# A minibinder against a MaoC family dehydratase

The binder covered a surface where the target's helices met an exposed, glycine-rich strand, with charged and polar side chains around the rim. The target was a MaoC family dehydratase from Hyphomicrobiales. All structures and binding effects here came from computation, and none was measured.

Target sequence: MKLYYEDIEKGAVYKTGGVTVTEDAIIRYAMDYDVQPFHVDREAAKQSIFGELVASGLHTLSLTFRLCNQEGLFTKTAVAGLGFDAVRFHAPVRPGSTLRATATVLDRRMSASRPQYGIVTWLIETHDNRGDRVLSLTMSHLQESRAASVPAPAAG

Starting binder, 65 residues: SEETARELAAASDDELMHGYVIFMLRVGGQEVGEPSDLFPDELDEDEAIEVYQLFMKAMERIFDN

The predicted pose of the binder on its target:
Amino acid sequence: MKLYYEDIEKGAVYKTGGVTVTEDAIIRYAMDYDVQPFHVDREAAKQSIFGELVASGLHTLSLTFRLCNQEGLFTKTAVAGLGFDAVRFHAPVRPGSTLRATATVLDRRMSASRPQYGIVTWLIETHDNRGDRVLSLTMSHLQESRAASVPAPAAG
Amino acid sequence: SEETARELAAASDDELMHGYVIFMLRVGGQEVGEPSDLFPDELDEDEAIEVYQLFMKAMERIFDN
């Protein structure tokens, strides 16, 4: 999918495919990036507030962006990401959960500093196979515009 | 930078995805990870665009098979 600024209408909702999160994936990710007992040690996780092994929140966030980018939402015409904001983890992700994301356009405007681009603000939400929301965040992208171009250099 | 591009090209898929998430959290003002030359408080807009594009280029193999 190749979405230019003009193709991205406020209020539009884009949906991703799914990914099933395995126990092996949870442990391997956490051993490298977020070593907490409840992410790497099934027995310790039983004693935690979660009661079982759960994925790192960073892992859930990483998977969410893999899902979005596999759809081509941001990879082909997004020039720059302007950061993640308002990141919230609403529910744990357990082994065997299947995650899917939606990207909703909250706002868009032309960039004042780079007028060949627009700025699109997204609400990203991730749900599991039970329908529970596990993650939400907002982010903005500097997006290529089909209609606006870099002005030609001044004639001589 | 060329060094950054080389590091990202050599990174595993998980290292790339993790690095991307940390970069985007830092650009958005979230206090995660340690500050670095890659993610300064005064990040130049052109530098941020370059770093984002380097990540997206390196991650193409994850998305395109």

Each variant was made from the running best and compared with it. Edits always refer to binder residues.

## The contact faces of helices 2 and 3

Variant 1 carried V21F/L25F/Q30D/F63M. V21 had rested on target L61 and S62, L25 on L61 and F84, and F63 on R66, N69 and T75, while Q30 grazed D85. It was expected to be a weaker binder than the start and was dropped. It could not be placed reliably, though two new rings may have crowded target L61.

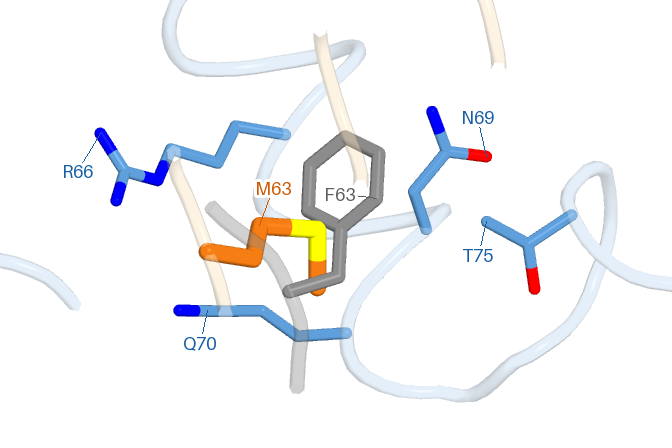
F63M near target R66, N69, Q70 and T75, with the old side chain gray, the new one orange and target residues blue. Only one of the repeated predictions is pictured each time, with dashes for its possible hydrogen bonds; a bond that most other predictions lack is treated as absent in the text.

In variant 2, M17H/Q30A replaced a methionine lying against target F65 and R66, along with the glutamine near D85. This too was expected to bind more weakly, and its position was uncertain. Histidine may have been too polar and rigid to replace methionine.

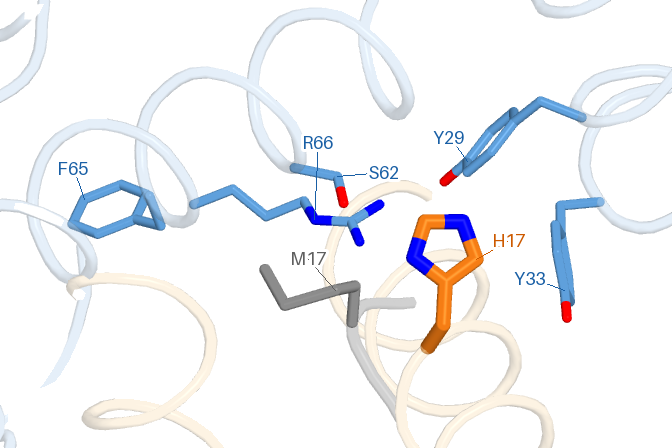
M17H, laid onto the earlier pose, with target S62, F65 and R66.

Variant 3 tried S12A/E45L. S12 had no lasting target contact, whereas E45 formed a salt bridge with target R114. A weaker binder was expected. No dependable complex emerged, but leucine could not have kept that charge pairing.

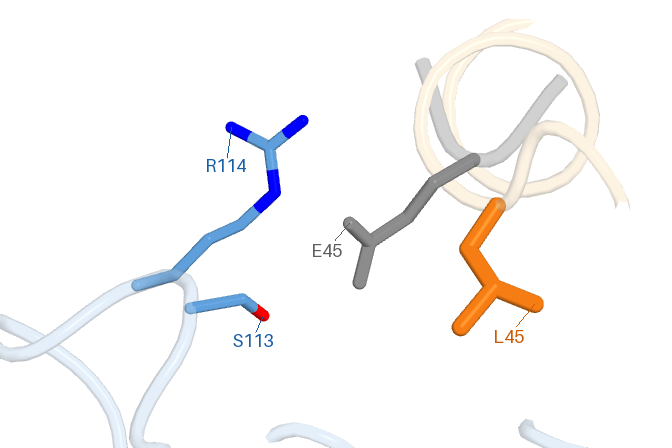
E45L, laid onto the earlier pose, beside target S113 and R114.

Variant 4 combined H18F/I49F/Y52W/M56A. H18 had hydrogen-bonded to target Y29, I49 touched A80, R114 and L142, Y52 covered V79–G81 and H141, and M56 met T75. The expectation was again weaker binding. With the placement unresolved, no single edit could be blamed.

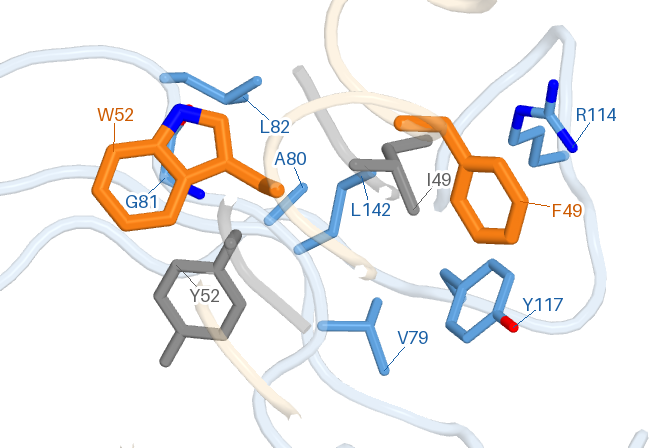
Y52W and I49F with target V79–L82, R114 and L142.

M17W/M24Y, variant 5, enlarged the methionine on target F65 and R66 and the one on G81, G83 and F84, whose backbone also hydrogen-bonded to F84. It was expected to be a weaker binder, so the start remained the running best. The model gave no trustworthy arrangement, perhaps because rings fitted poorly where flexible chains had been.

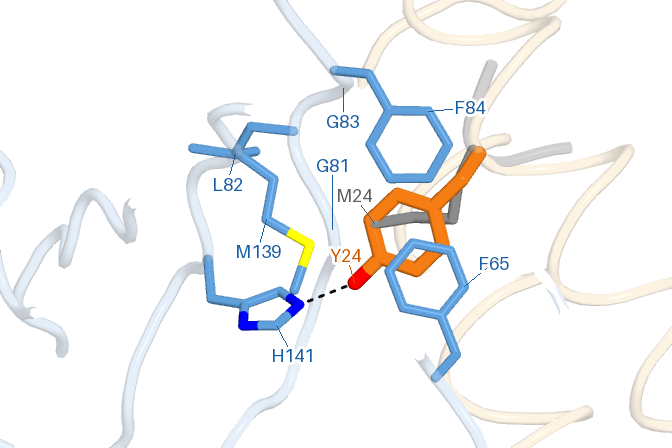
M24Y among target F65, G81–F84 and M139.

## The strand around target A80

Variant 6 introduced Y20F/Q30H/Y52F/I62R. Y20 had leaned on target F65, Q30 skimmed D85, Y52 spanned V79–G81 and H141, and I62 touched R66. It was expected to be a far stronger binder and became the running best.

F20 stayed on target F65, and F52 lay along A78–G81, no longer touching H141. H30 brushed F84 and D85, while R62 had no steady partner. Binder D13 gained a salt bridge to target R66 and M24 reached M139, although D46 lost its bridge to R114. Removing two hydroxyls plausibly made the rings easier to bury, but no edit was tested alone.

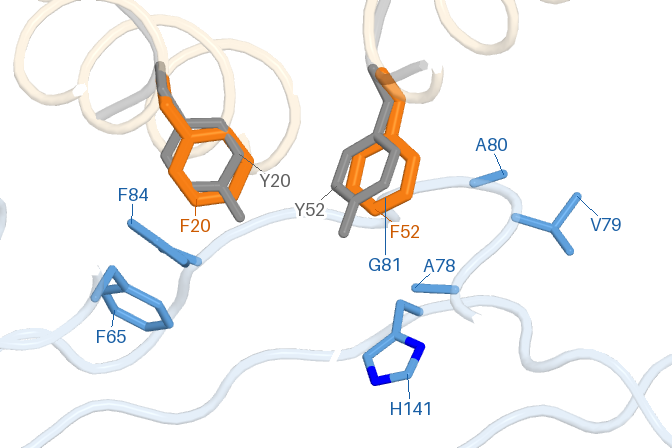
Y52F and Y20F with target F65, A78–G81 and H141.

Variant 7 made the edits L25I/F52Y/E60K/F63Y. L25 had touched target F84, F52 the A78–G81 stretch and F63 R66, while E60 met T75 and paired with K76. A much weaker binder was expected, and it was set aside. Y52 and Y63 hydrogen-bonded to target H141 and R66, but I25 made only glancing contact and K60 had no steady partner. Binder D64 also lost its bridge to target K76, suggesting that the charge reversal disturbed this rim.

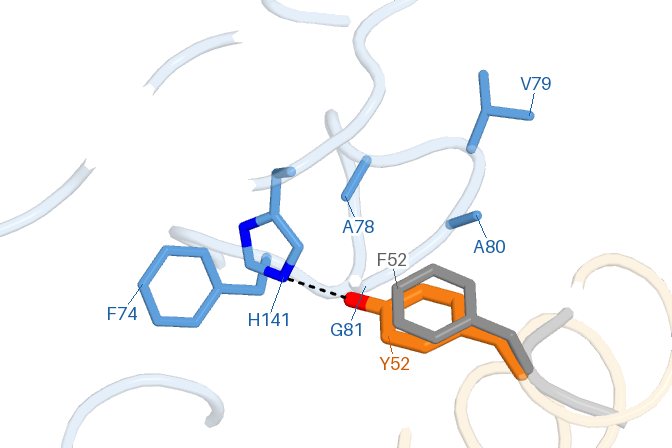
F52Y beside target A78–G81 and H141.

Variant 8, F52W/M56A, changed the ring on target A78–G81 and the methionine on T75. Binding was expected to be far weaker. W52 reached additional target residues, F74 and M139, and hydrogen-bonded to the A78 backbone, while A56 still touched T75. The larger ring may have shifted helix 3, since binder E60 left T75 and D64 left K76.

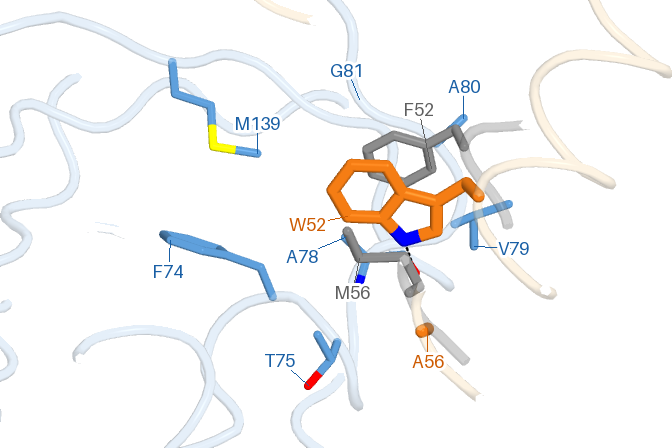
F52W and M56A with target F74, T75, A78–G81 and M139.

## The rim and the central patch

In variant 9, E15L/E60V removed one glutamate that grazed target Y33 and another that touched T75 and bridged to K76. The result was expected to be a far weaker binder. L15 settled against Y33 with a backbone hydrogen bond, and V60 kept T75. The missing salt bridge was a likely cost, and valine also suits helices poorly.

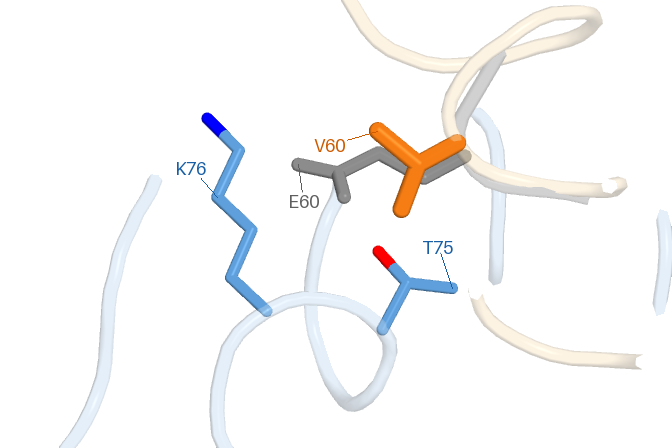
E60V next to target T75 and K76.

Variant 10 was V21I/Q53V. V21 had sat on target L61 and S62, and Q53 hydrogen-bonded to the V79 backbone. It was expected to bind more weakly than the running best. I21 additionally reached target F65 and F84, but V53 could only rest against V79, and binder M17 and H18 lost packing on target S62 and Y29. The extra bulk may have nudged helix 2, or the lost hydrogen bond may have mattered more.

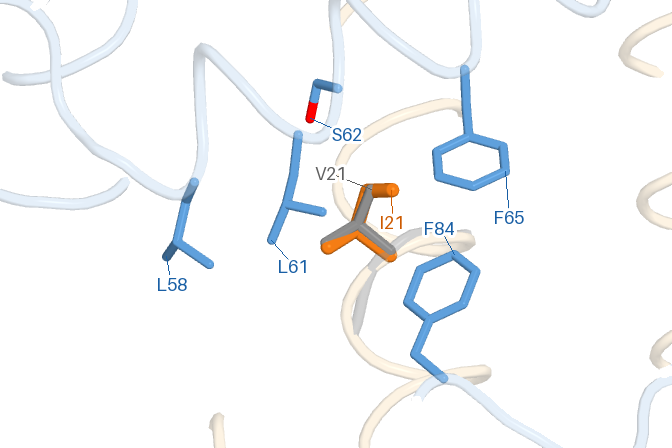
V21I among target L61, S62, F65 and F84.

For variant 11, M56Y/F63E replaced the residues on target T75 and R66, respectively. The model pointed to a much weaker binder. Y56 stretched across target A78–A80 and hydrogen-bonded to H141 and the G81 backbone, while binder F52 lost A78 and V79. E63 touched target N69 and formed no bridge with R66. The tyrosine apparently competed with F52 for the same surface.

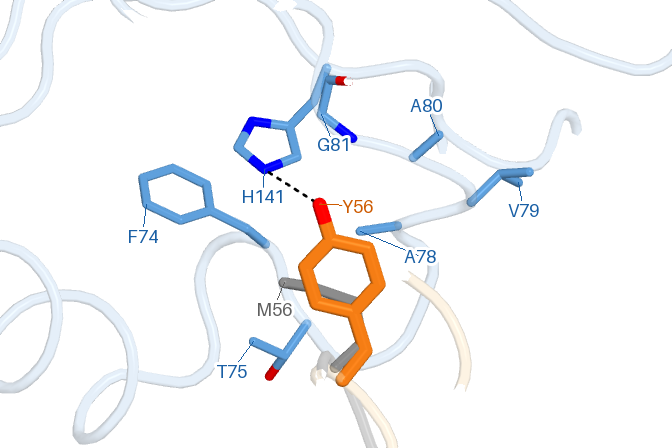
M56Y with target T75, A78–G81 and H141.

Variant 12 grouped E15K/E60N/F63Y/N65D. E15 had skimmed target Y33, E60 engaged T75 and K76, F63 lay on R66, and N65 shared a backbone hydrogen bond with Q70. It was expected to be a weaker binder. K15, N60 and Y63 hydrogen-bonded to target Y33, T75 and R66, respectively. These bonds seemingly did not repay the lost K76 bridge and the detachment of D65.

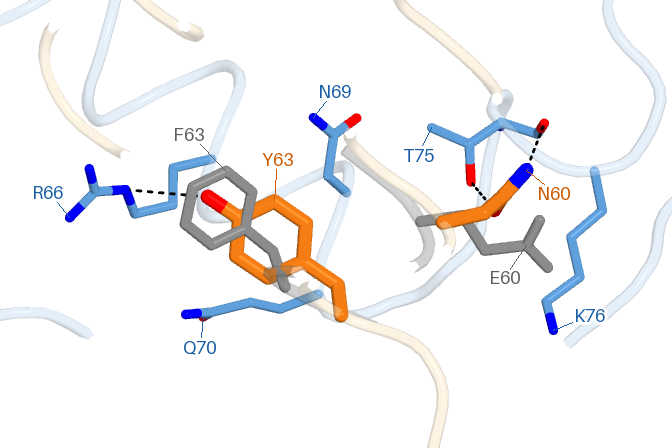
F63Y and E60N with target R66, N69, Q70, T75 and K76.

Variant 13, F52E/N65S, altered the ring on target A78–G81 and the terminal residue bonded to Q70. Far weaker binding was expected. E52 hydrogen-bonded to the G81 backbone but covered only A80 and G81, and S65 came free. Burying a charge on this largely nonpolar strand was probably costly.

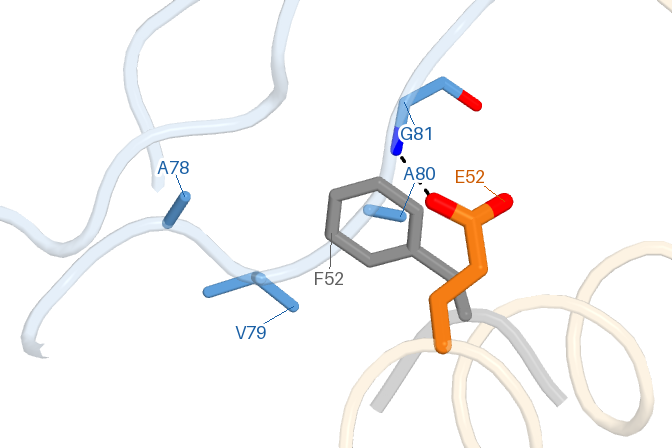
F52E against target A78–G81.

Variant 14 brought D14E/V27I/M59N/E60P. D14 had brushed target Y29 and Y33, V27 covered L82 and G83, M59 touched N69, and E60 held T75 and K76. This was expected to be a much weaker binder, and no credible complex was found. Proline removed the charge at 60 and may also have bent helix 3.

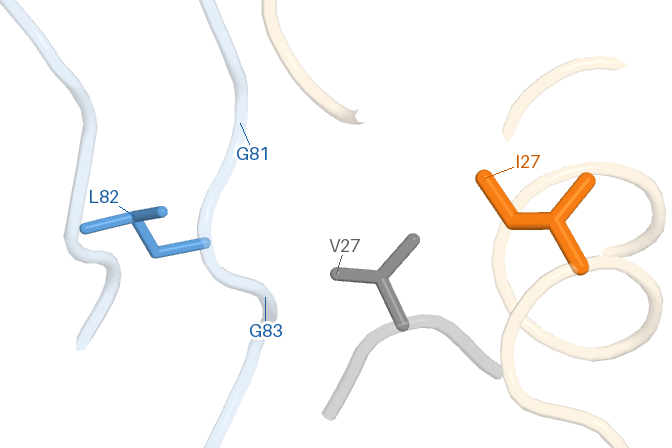
V27I, laid onto the earlier pose, beside target G81, L82 and G83.

In variant 15, L25M/F63T changed the residues on target F84 and R66. It was expected to bind far more weakly, leaving variant 6 as the running best. M25 extended to target V87, but T63 traded R66 for N69, and binder M17 lost target F65. Threonine was probably too short to cover the arginine's side chain as the ring had.

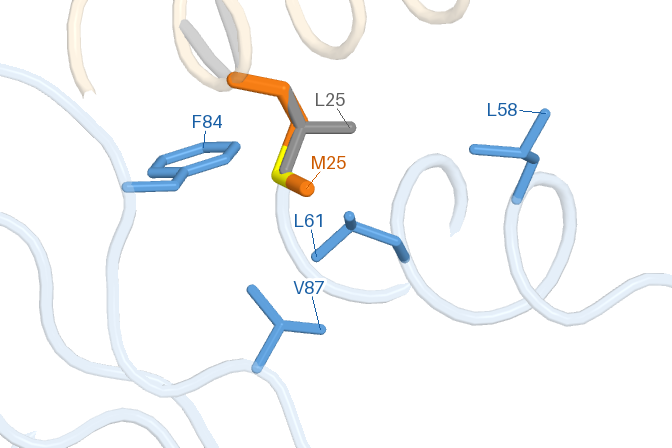
L25M with target L58, L61, F84 and V87.

## Helix 1 and the face of helix 3

Variant 16 applied T4I/E7K to helix 1, where neither residue had a lasting target contact. A stronger binder was expected, and it became the running best. I4 and K7 also stayed clear of the target, although binder D13 now packed on target R66 and H30 hydrogen-bonded to D85. Direct contacts did not explain the gain, which may have reflected the binder's fold or overall charge.

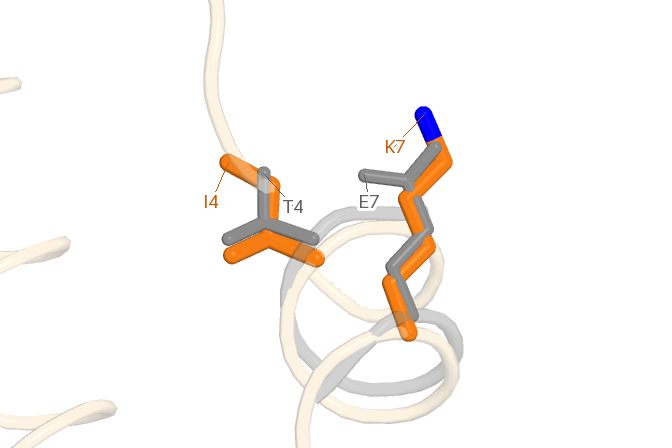
T4I and E7K, with no target residue close enough to be drawn.

Variant 17 tested F52H/F63H, replacing the rings on target A78–G81 and on R66 and N69. It was expected to be a far weaker binder and was not kept. H52 hydrogen-bonded to the V79 and G81 backbones but lost A78, H63 only grazed N69 and Q70, and binder D13 let go of R66. The smaller, polar rings probably covered both sites less well.

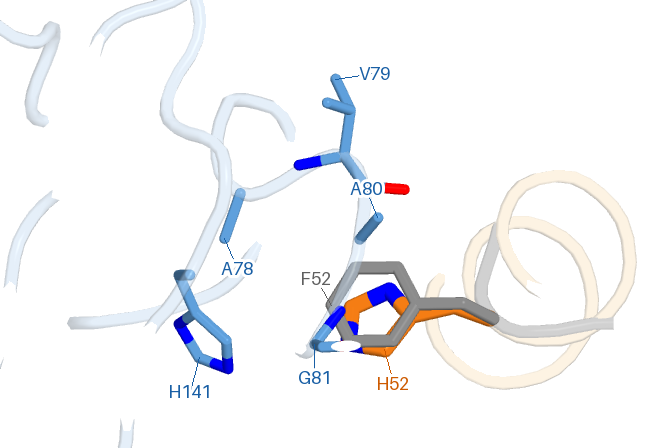
F52H beside target A78–G81 and H141.

## What the target surface asks of a binder

The best design overall was variant 16, carrying T4I/E7K/Y20F/Q30H/Y52F/I62R. It was expected to be a far stronger binder than the start, and its interface was modelled with confidence.

Final binder: SEEIARKLAAASDDELMHGFVIFMLRVGGHEVGEPSDLFPDELDEDEAIEVFQLFMKAMERRFDN

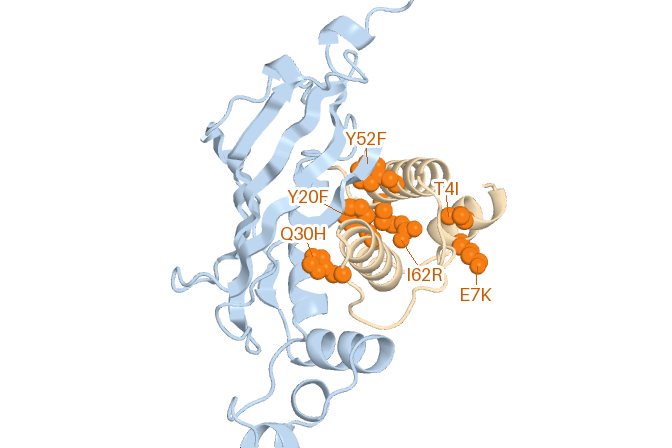
The final complex, with the target pale blue, the binder pale orange and side chains that differ from the start as orange spheres.

The predictions favored a nonpolar center of moderate bulk. Binder M17, F20, V21, M24, L25 and V27 covered target L61, S62, F65 and G81–F84, with a backbone hydrogen bond from M24 to F84. On helix 3, they favored phenylalanine at 52 against target A78–G81, methionine at 56 on T75, and phenylalanine at 63 on R66 and N69.

At the rim, the favored design paired acids with the target's bases: D13 with R66, and E60 and D64 with K76. Binder H18, H30, Q53 and N65 hydrogen-bonded to target Y29, D85, V79 and Q70, respectively.

Because edits always came in groups, these preferences remained inferences. The predictions argued against enlarging the central side chains, putting polar or larger residues in place of F52, replacing F63, or removing the acid at 60, even when the replacement added contacts or hydrogen bonds.